# Minibinder variants against a Staphylococcaceae ASCH domain-containing protein

Target sequence: MALTVEQYWRKFIEAFPKYKGVQFEAWSFGVDEDELANLVKQGEKTATTSGYETYKVEGEPLPEAGDVSVVLNEKGHPQCVIETTRVYQTPFNKVTEHHAFLEGEGDKSLTYWREAHIAFFKPYYESLEIDFNETSMMVCEEFKVLYV

Starting binder: MDPEIRRRLEEFKRENDEFLEFVNREYKPKMTEEDYQVWKFMFREFLMYRDAIARKLDRQYREGSSTYAERKAILERLLKFWPIFARYQLKRFN

The predicted pose of the binder on its target:
């Protein structure tokens, strides 16, 4: 039976009272939502990457360890609660095989990771009139599942 | 949420769903699995980024933020240019 985000969160904080009153974001992956939510729930995807320049353009704060999210499926139903456990910045050409493996997509290789991220960041940065190159600063986040 | 932005995002979602359907029909059969997954990663990441901007813009709207108009313009620029880039990335598979 599908719970609303509010009902799901209430069950979560009943089980983990230290999160009572903590702010969270609820979101879905936008494509292949059920498959990607399952990768997160199963611990196969525990990292993500964003571009440092995007936070400057948006005027938004960087992500921080302790940030909490609820991951949704295609129908908008909550699937899990995750918490950001680590945030660090590194140049694109210094992103490691370990991070690519934790991001958990494709064949989990650094080669795939680089190809996929270049495919996204090049046109995205171009639309913002920013150059994307091997030394562009990435924001790498790791996260863990708190509740399923 | 700003009703104008809500309408634009709903319209954009419909257009993107239709575009993904078109890509799966007309381009996916002509692509290797790896090429398709790379393209789909790009497509998904843009949608996730746009959704994150929209959530932040909604908070600014509700709070009456003085930078709302600036952030709205960023979202509108991205909505305008994304379809162009998404289609351009497919041309190498024609």
């Amino acid at each position: 039976m599908a719970l609303t985000v509010e009902q799901y969160w209430r069950k979560f904080i009943e089980a983990f009272p230290k999160y009572k009153g903590v702010q969270f974001e609820a979101w879905s992956f936008g494509v292949d939502e059920d498959e990607l939510a399952n990768l997160v729930k199963q611990g196969e995807k525990t990292a993500t990457t964003s571009g440092y320049e995007t936070y400057k353009v948006e005027g938004e704060p960087l992500p921080e360890a302790g940030d909490v999210s609820v991951v949704l499926n295609e129908k908008g139903h909550p699937q899990c609660v995750i918490e950001t456990t680590r945030v660090y910045q590194t140049p694109f050409n210094k992103v490691t095989e370990h991070h690519a493996f934790l991001e958990g997509e494709g064949d989990k290789s650094l080669t795939y990771w680089r190809e996929a991220h270049i495919a996204f960041f090049k046109p995205y940065y171009e639309s913002l009139e920013i150059d994307f190159n091997e030394t562009s600063m990435m924001v790498c986040e790791e996260f863990k599942v708190l509740y399923v | 949420m700003d009703p104008e932005i809500r309408r634009r995002l709903e319209e954009f979602k419909r257009e993107n769903d239709e575009f993904l359907e078109f890509v799966n029909r007309e381009y996916k059969p002509k692509m290797t699995e790896e090429d398709y997954q790379v393209w789909k990663f790009m497509f998904r990441e843009f949608l996730m980024y746009r959704d994150a901007i929209a959530r932040k813009l909604d908070r600014q709207y509700r709070e009456g933020s003085s930078t709302y108009a600036e952030r709205k313009a960023i979202l509108e620029r991205l909505l305008k240019f994304w379809p162009i880039f998404a289609r351009y990335q497919l041309k190498r598979f024609n």

All structures and outcomes below were computed with a structural model, so they are plausible predictions that no measurement has confirmed.

1. Tyr49Pro and Leu78Gly in the starting binder sharply lowered predicted affinity. Tyr49 had hydrogen-bonded to target Glu58 and Tyr124, and Leu78 had rested against that same tyrosine. The variant could not be placed reliably. Proline and glycine both destabilize helices, so the fold may have suffered along with the contacts.

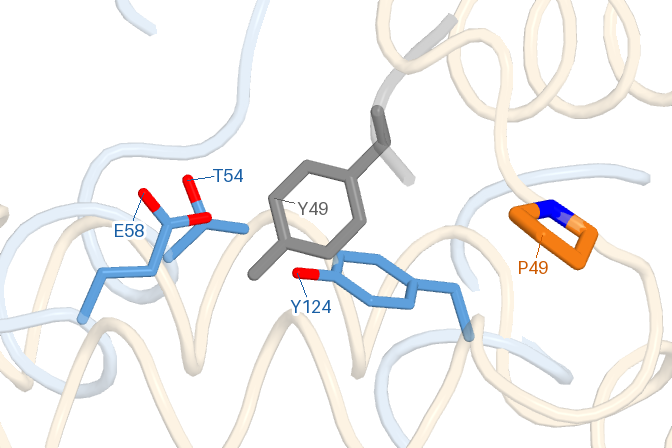
Tyr49Pro laid onto the earlier pose near target Thr54, Glu58 and Tyr124, with the old side chain gray, the new one orange and target residues blue. In every panel, a dashed line is a polar contact in that particular model; the text counts only contacts that most of the models share.

2. Phe41Thr, Met42Ile and Lys56His together ranked far lower than the start. Phe41 had lain against target Glu105, Ala116 and His117, Met42 against Ala119 and Phe120, and Lys56 against Glu60. No dependable complex emerged, perhaps because an aromatic anchor was lost and adjacent β-branched residues strained helix 2.

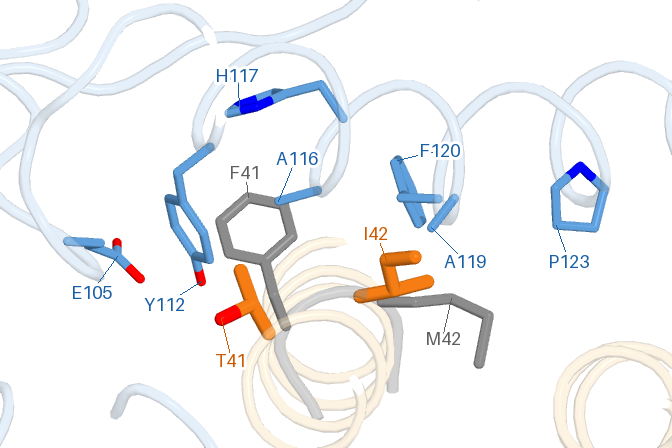
Phe41Thr and Met42Ile on the earlier pose, near target Glu105, Ala116, His117, Ala119 and Phe120.

3. With Glu45Met, Arg71Asn and Phe81Tyr, predicted binding was greatly reduced. Glu45 and Phe81 had touched target Phe120 and Ser127, respectively, while Arg71 had hydrogen-bonded to the backbone of target Glu58. Asparagine may be too short for that bond, but the variant's placement was too uncertain to tell.

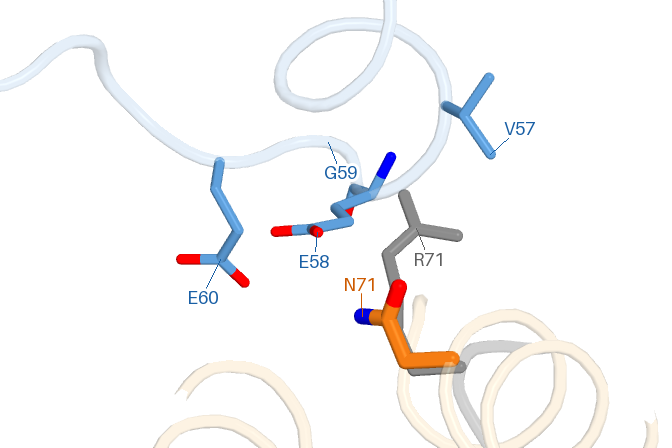
Arg71Asn on the earlier pose, beside target Val57 through Glu60.

4. Arg44Trp, Tyr49His and Ile74Val were predicted to be strongly deleterious as a set. The original side chains had met target Phe29, Val31, Leu36 and Glu105 (from Arg44), Thr54, Glu58 and Tyr124 (from Tyr49), and Val57 (from Ile74). The binding mode became unclear; tryptophan may have crowded the target loop.

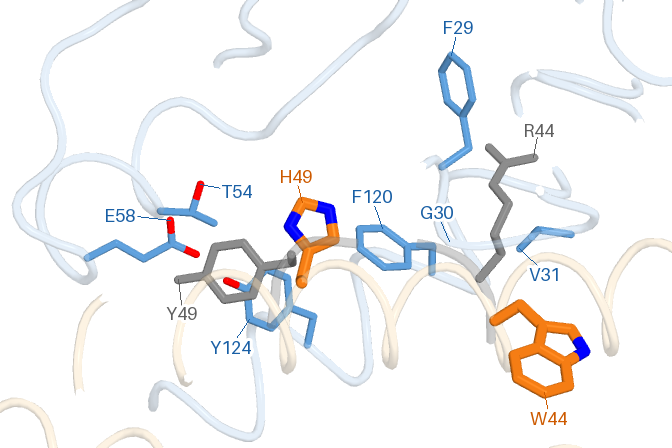
Tyr49His and Arg44Trp with target Phe29, Val31, Glu58 and Tyr124.

5. Met42Ala, Arg44Gly and Lys56His raised predicted affinity greatly, and this variant became the running best. Ala42 kept the contacts with target Ala119 and Phe120, and His56 added a hydrogen bond to target Glu60. Arg44 had paired with target Glu105 but sat near the like-charged target Lys45; Gly44 only grazed target Gly30 and Val31. Less bulk and repulsion may have let the binder settle, as its Phe81 now reached target Pro123 and its Phe85 target Phe120. No single mutation could be credited.

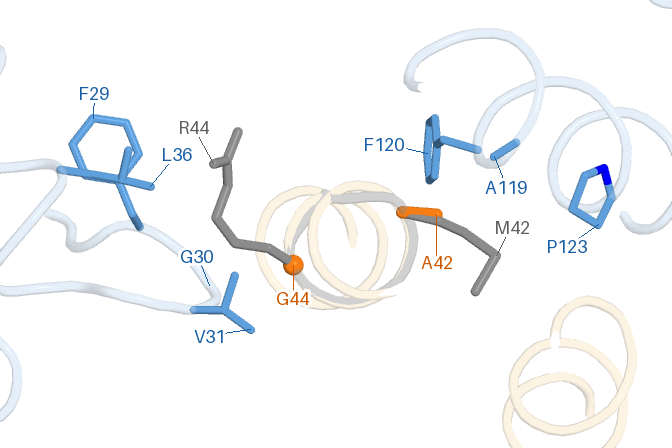
Arg44Gly and Met42Ala with target Phe29, Gly30, Val31, Ala119 and Phe120.

6. Val38Met and Leu78Val were expected to hurt badly. Met38 still touched target Tyr112, Glu115 and Ala116, and Val78 still touched target Tyr124, although binder Phe81 lost target Pro123. These small contact changes did not explain so large a drop.

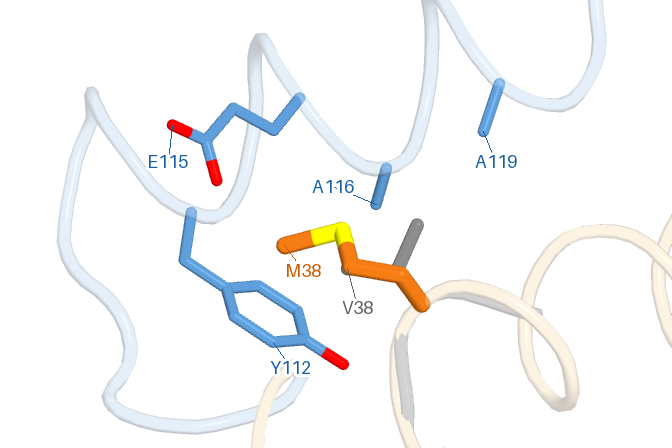
Val38Met among target Tyr112, Glu115, Ala116 and Ala119.

7. After Arg55Thr and Phe81Asp, predicted affinity fell steeply. Arg55 had formed a salt bridge with target Glu25 and leaned on target Trp27, while Phe81 had covered target Pro123 and Ser127. Neither replacement held a lasting contact. Aspartate probably also suited this partly nonpolar, acid-flanked surface poorly.

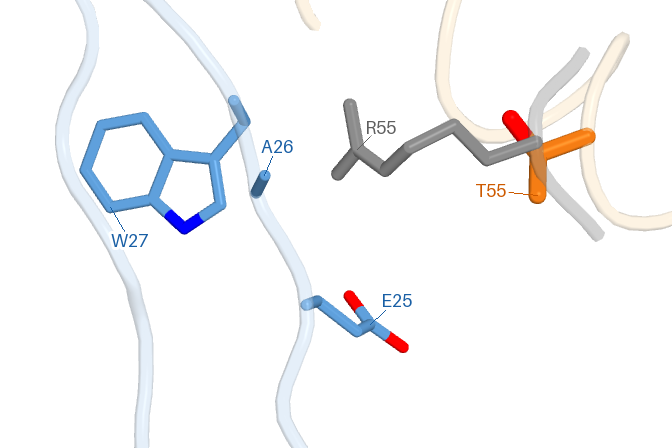
Arg55Thr beside target Glu25, Ala26 and Trp27.

8. The Met48Ser and Ile74Asn variant ranked far below the running best. Met48 had lain across target Trp27 and Phe29, and Ile74 against target Glu58. No trustworthy arrangement was found, possibly because the short polar replacements offered too little packing surface.

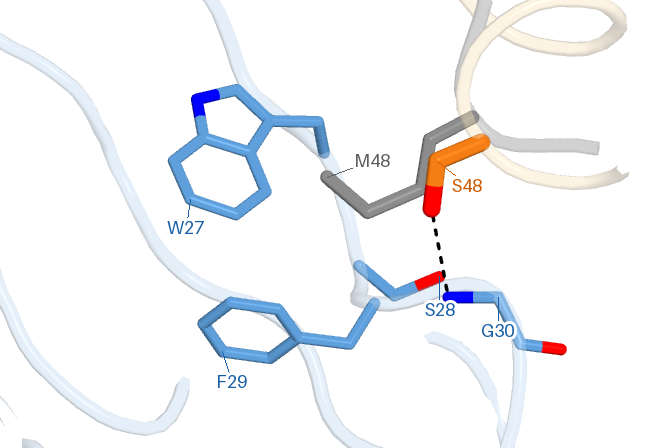
Met48Ser facing target Trp27 through Gly30.

9. Phe46Glu with Ile74Arg severely reduced predicted binding. Phe46 had contacted target Tyr124, and Ile74 target Glu58. The variant's position was unresolved, but burying charges where hydrophobic side chains had been could have disturbed either the interface or the binder's own helix packing.

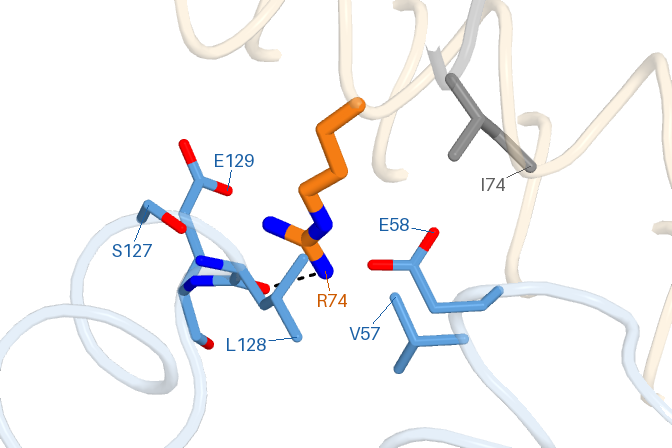
Ile74Arg near target Val57, Glu58, Leu128 and Glu129.

10. Phe12Leu and Glu34Phe improved predicted binding, and both were carried into the running best. Binder position 12 had no stable target contact before or after. Glu34 had sat close to target Glu115, whereas Phe34 packed against target Thr111, Tyr112 and Glu115. Binder Tyr49 also gained a hydrogen bond to target Glu58. Relief of charge repulsion was a plausible cause, though Leu12 could have contributed indirectly.

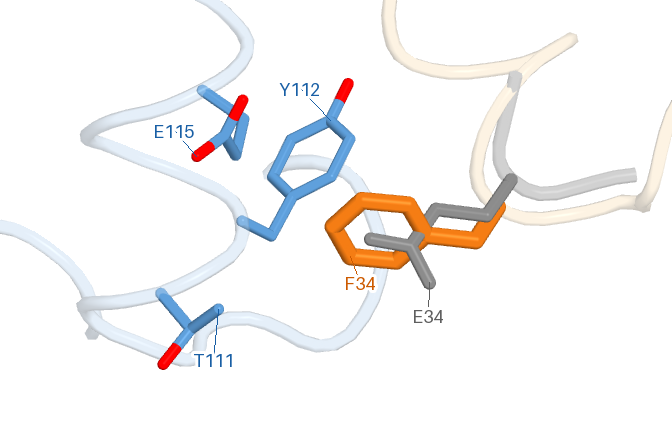
Glu34Phe beside target Thr111, Tyr112 and Glu115.

11. Gly44Lys, Met48Lys and His56Lys lowered predicted affinity. Lys44 and Lys56 replaced glancing contacts with salt bridges to target Glu105 and Glu60, respectively. Lys48 kept target Phe29 but lost Trp27. The new charge pairs apparently did not offset that lost packing or the return of a long cation at position 44.

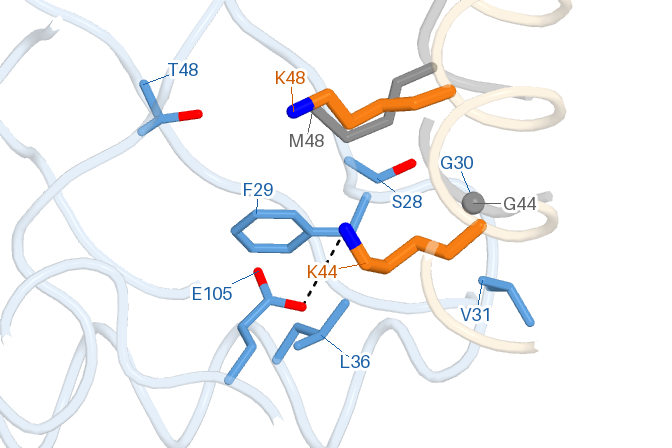
Met48Lys and Gly44Lys with target Phe29, Val31, Leu36 and Glu105.

12. Tyr49His plus Ile84Tyr was predicted to be deleterious. His49 retained the hydrogen bond to target Glu58 and contact with target Tyr124. Tyr84 hydrogen-bonded to target Glu126 but gave up isoleucine's packing against target Pro123 and Ser127. Binder Arg77 also lost its salt bridge to target Glu58, suggesting that helix 3 sat less snugly.

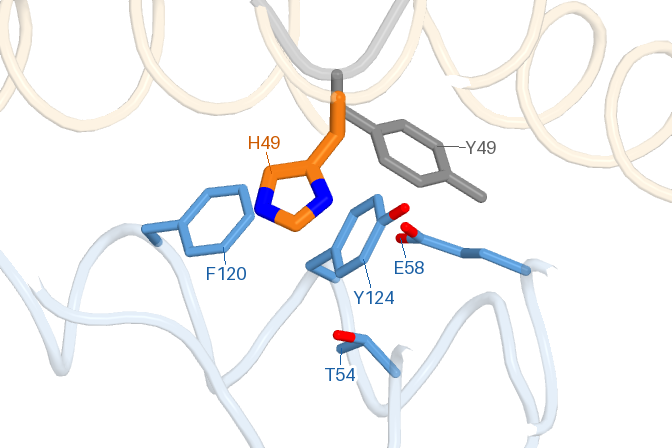
Tyr49His among target Thr54, Glu58, Phe120 and Tyr124.

13. Combining Phe34Leu, Ile74Val and Phe81Ser gave a lower-ranking variant. Leu34 retained only target Tyr112, and Val74 picked up target Val57. Phe81 had spanned target Phe120, Pro123, Tyr124 and Ser127, whereas serine scarcely reached Ser127. Losing that ring seemed the likeliest cause, though it was not tested alone.

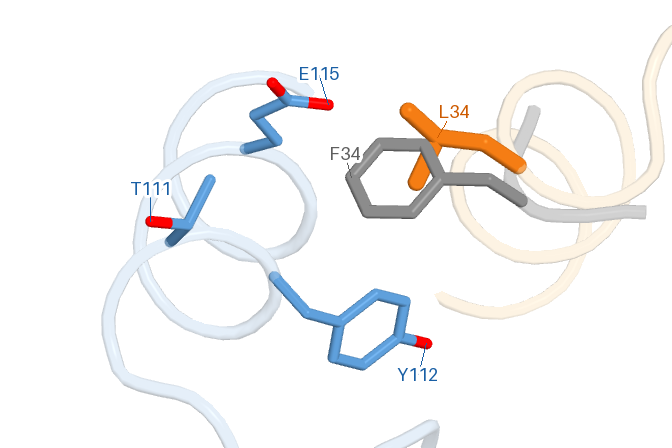
Phe34Leu near target Thr111, Tyr112 and Glu115.

14. With Phe34Ser, Phe81Asn and Gln89Met, predicted affinity fell sharply. Ser34 and Asn81 merely brushed target Glu115 and Ser127, where the rings had packed broadly. Met89 lost glutamine's hydrogen bond to the backbone of target Ala119. The combined losses along helix 3 may have been responsible.

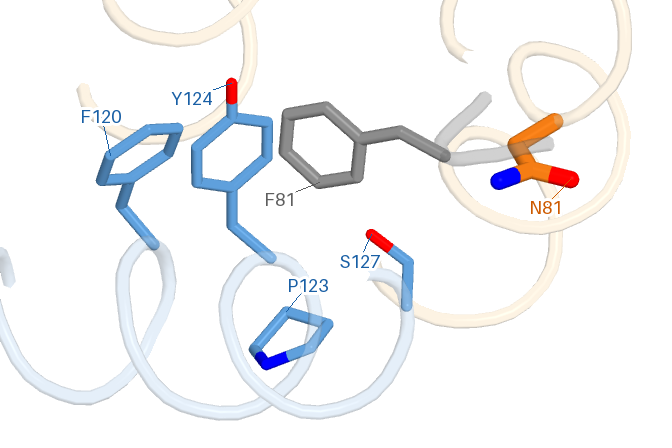
Phe81Asn facing target Phe120, Pro123, Tyr124 and Ser127.

15. Asn16Thr and Phe34Ser left predicted binding essentially unchanged and were not kept. Binder position 16 remained out of steady contact, and Ser34 gave up the packing against target Thr111, Tyr112 and Glu115. The Phe34 ring thus appeared dispensable, which pointed to positions 81 and 89 in variant 14.

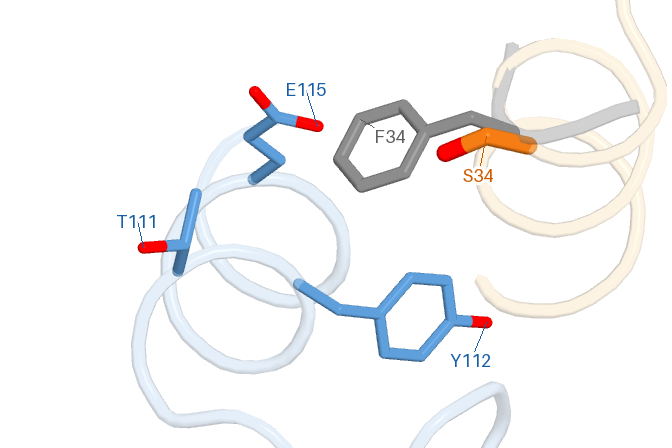
Phe34Ser with target Thr111, Tyr112 and Glu115.

16. Phe34Lys, Ile53Lys and Gln89Val were predicted to be neutral together, so the running best stood. Lys34 traded packing for a salt bridge with target Glu115. Lys53 paired with target Glu58 and Glu60, where isoleucine had made little contact, and Val89 lost the backbone bond to target Ala119. Gains and losses may have cancelled, or each may have been small.

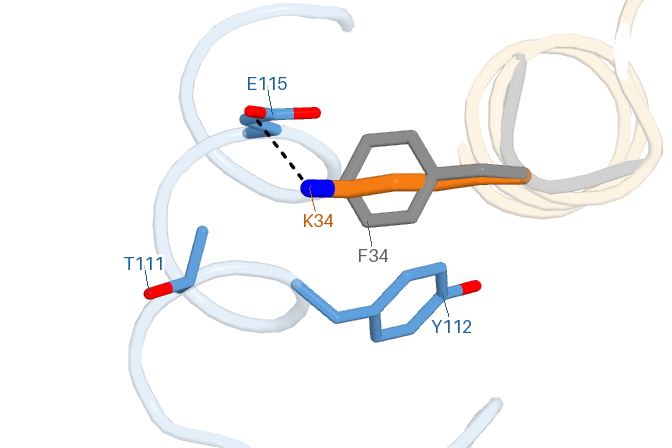
Phe34Lys next to target Thr111, Tyr112 and Glu115.

17. Gln37Leu and Met48Arg ranked about level with the running best and were not retained. Leu37 preserved the packing and backbone hydrogen bond with target Tyr112. Arg48, like methionine, lay against target Trp27 and Phe29. Its long chain and flat guanidinium group may suit these rings better than lysine did.

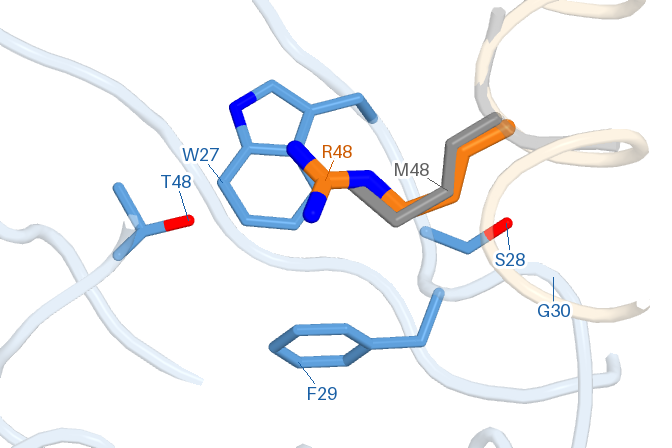
Met48Arg beside target Trp27, Ser28, Phe29 and Gly30.

Variant 10 was the best overall and ranked far higher than the start, carrying Phe12Leu, Glu34Phe, Met42Ala, Arg44Gly and Lys56His. Its interface was modelled with confidence.

Final binder: MDPEIRRRLEELKRENDEFLEFVNREYKPKMTEFDYQVWKFAFGEFLMYRDAIARHLDRQYREGSSTYAERKAILERLLKFWPIFARYQLKRFN

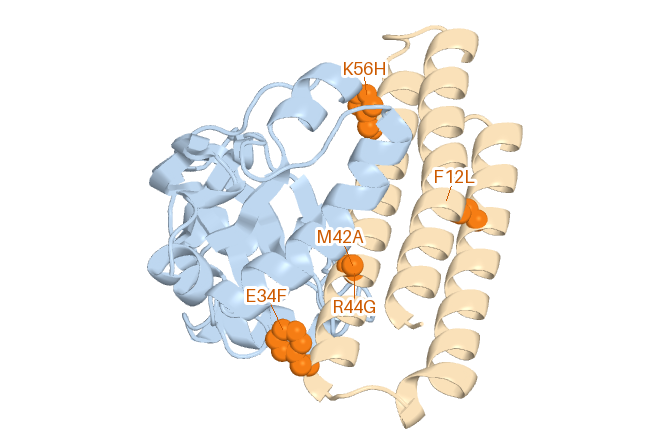
The final complex, with the target pale blue, the binder pale orange and side chains that differ from the start as orange spheres.

The predictions favor a binder whose helices 2 and 3 cover the target's nonpolar patches, although mutations always came in groups and individual roles are inferred. The apparent anchors are Phe41 against target Ala116 and His117, Tyr49 between target Glu58 and Tyr124, and Phe81 over target Phe120, Pro123 and Tyr124. Binder position 48 seems to need a long side chain, methionine or arginine, that reaches both target Trp27 and Phe29. Small residues are favored at binder positions 42 and 44, along with keeping Val38, Leu78 and Ile84. Position 34 accepts aromatic, small polar or positive side chains.

The predictions argue against an acid facing target Glu115, bulk at binder position 44, helix breakers at 49 and 78, and short polar replacements for the anchors. Extra salt bridges are not expected to make up for lost packing.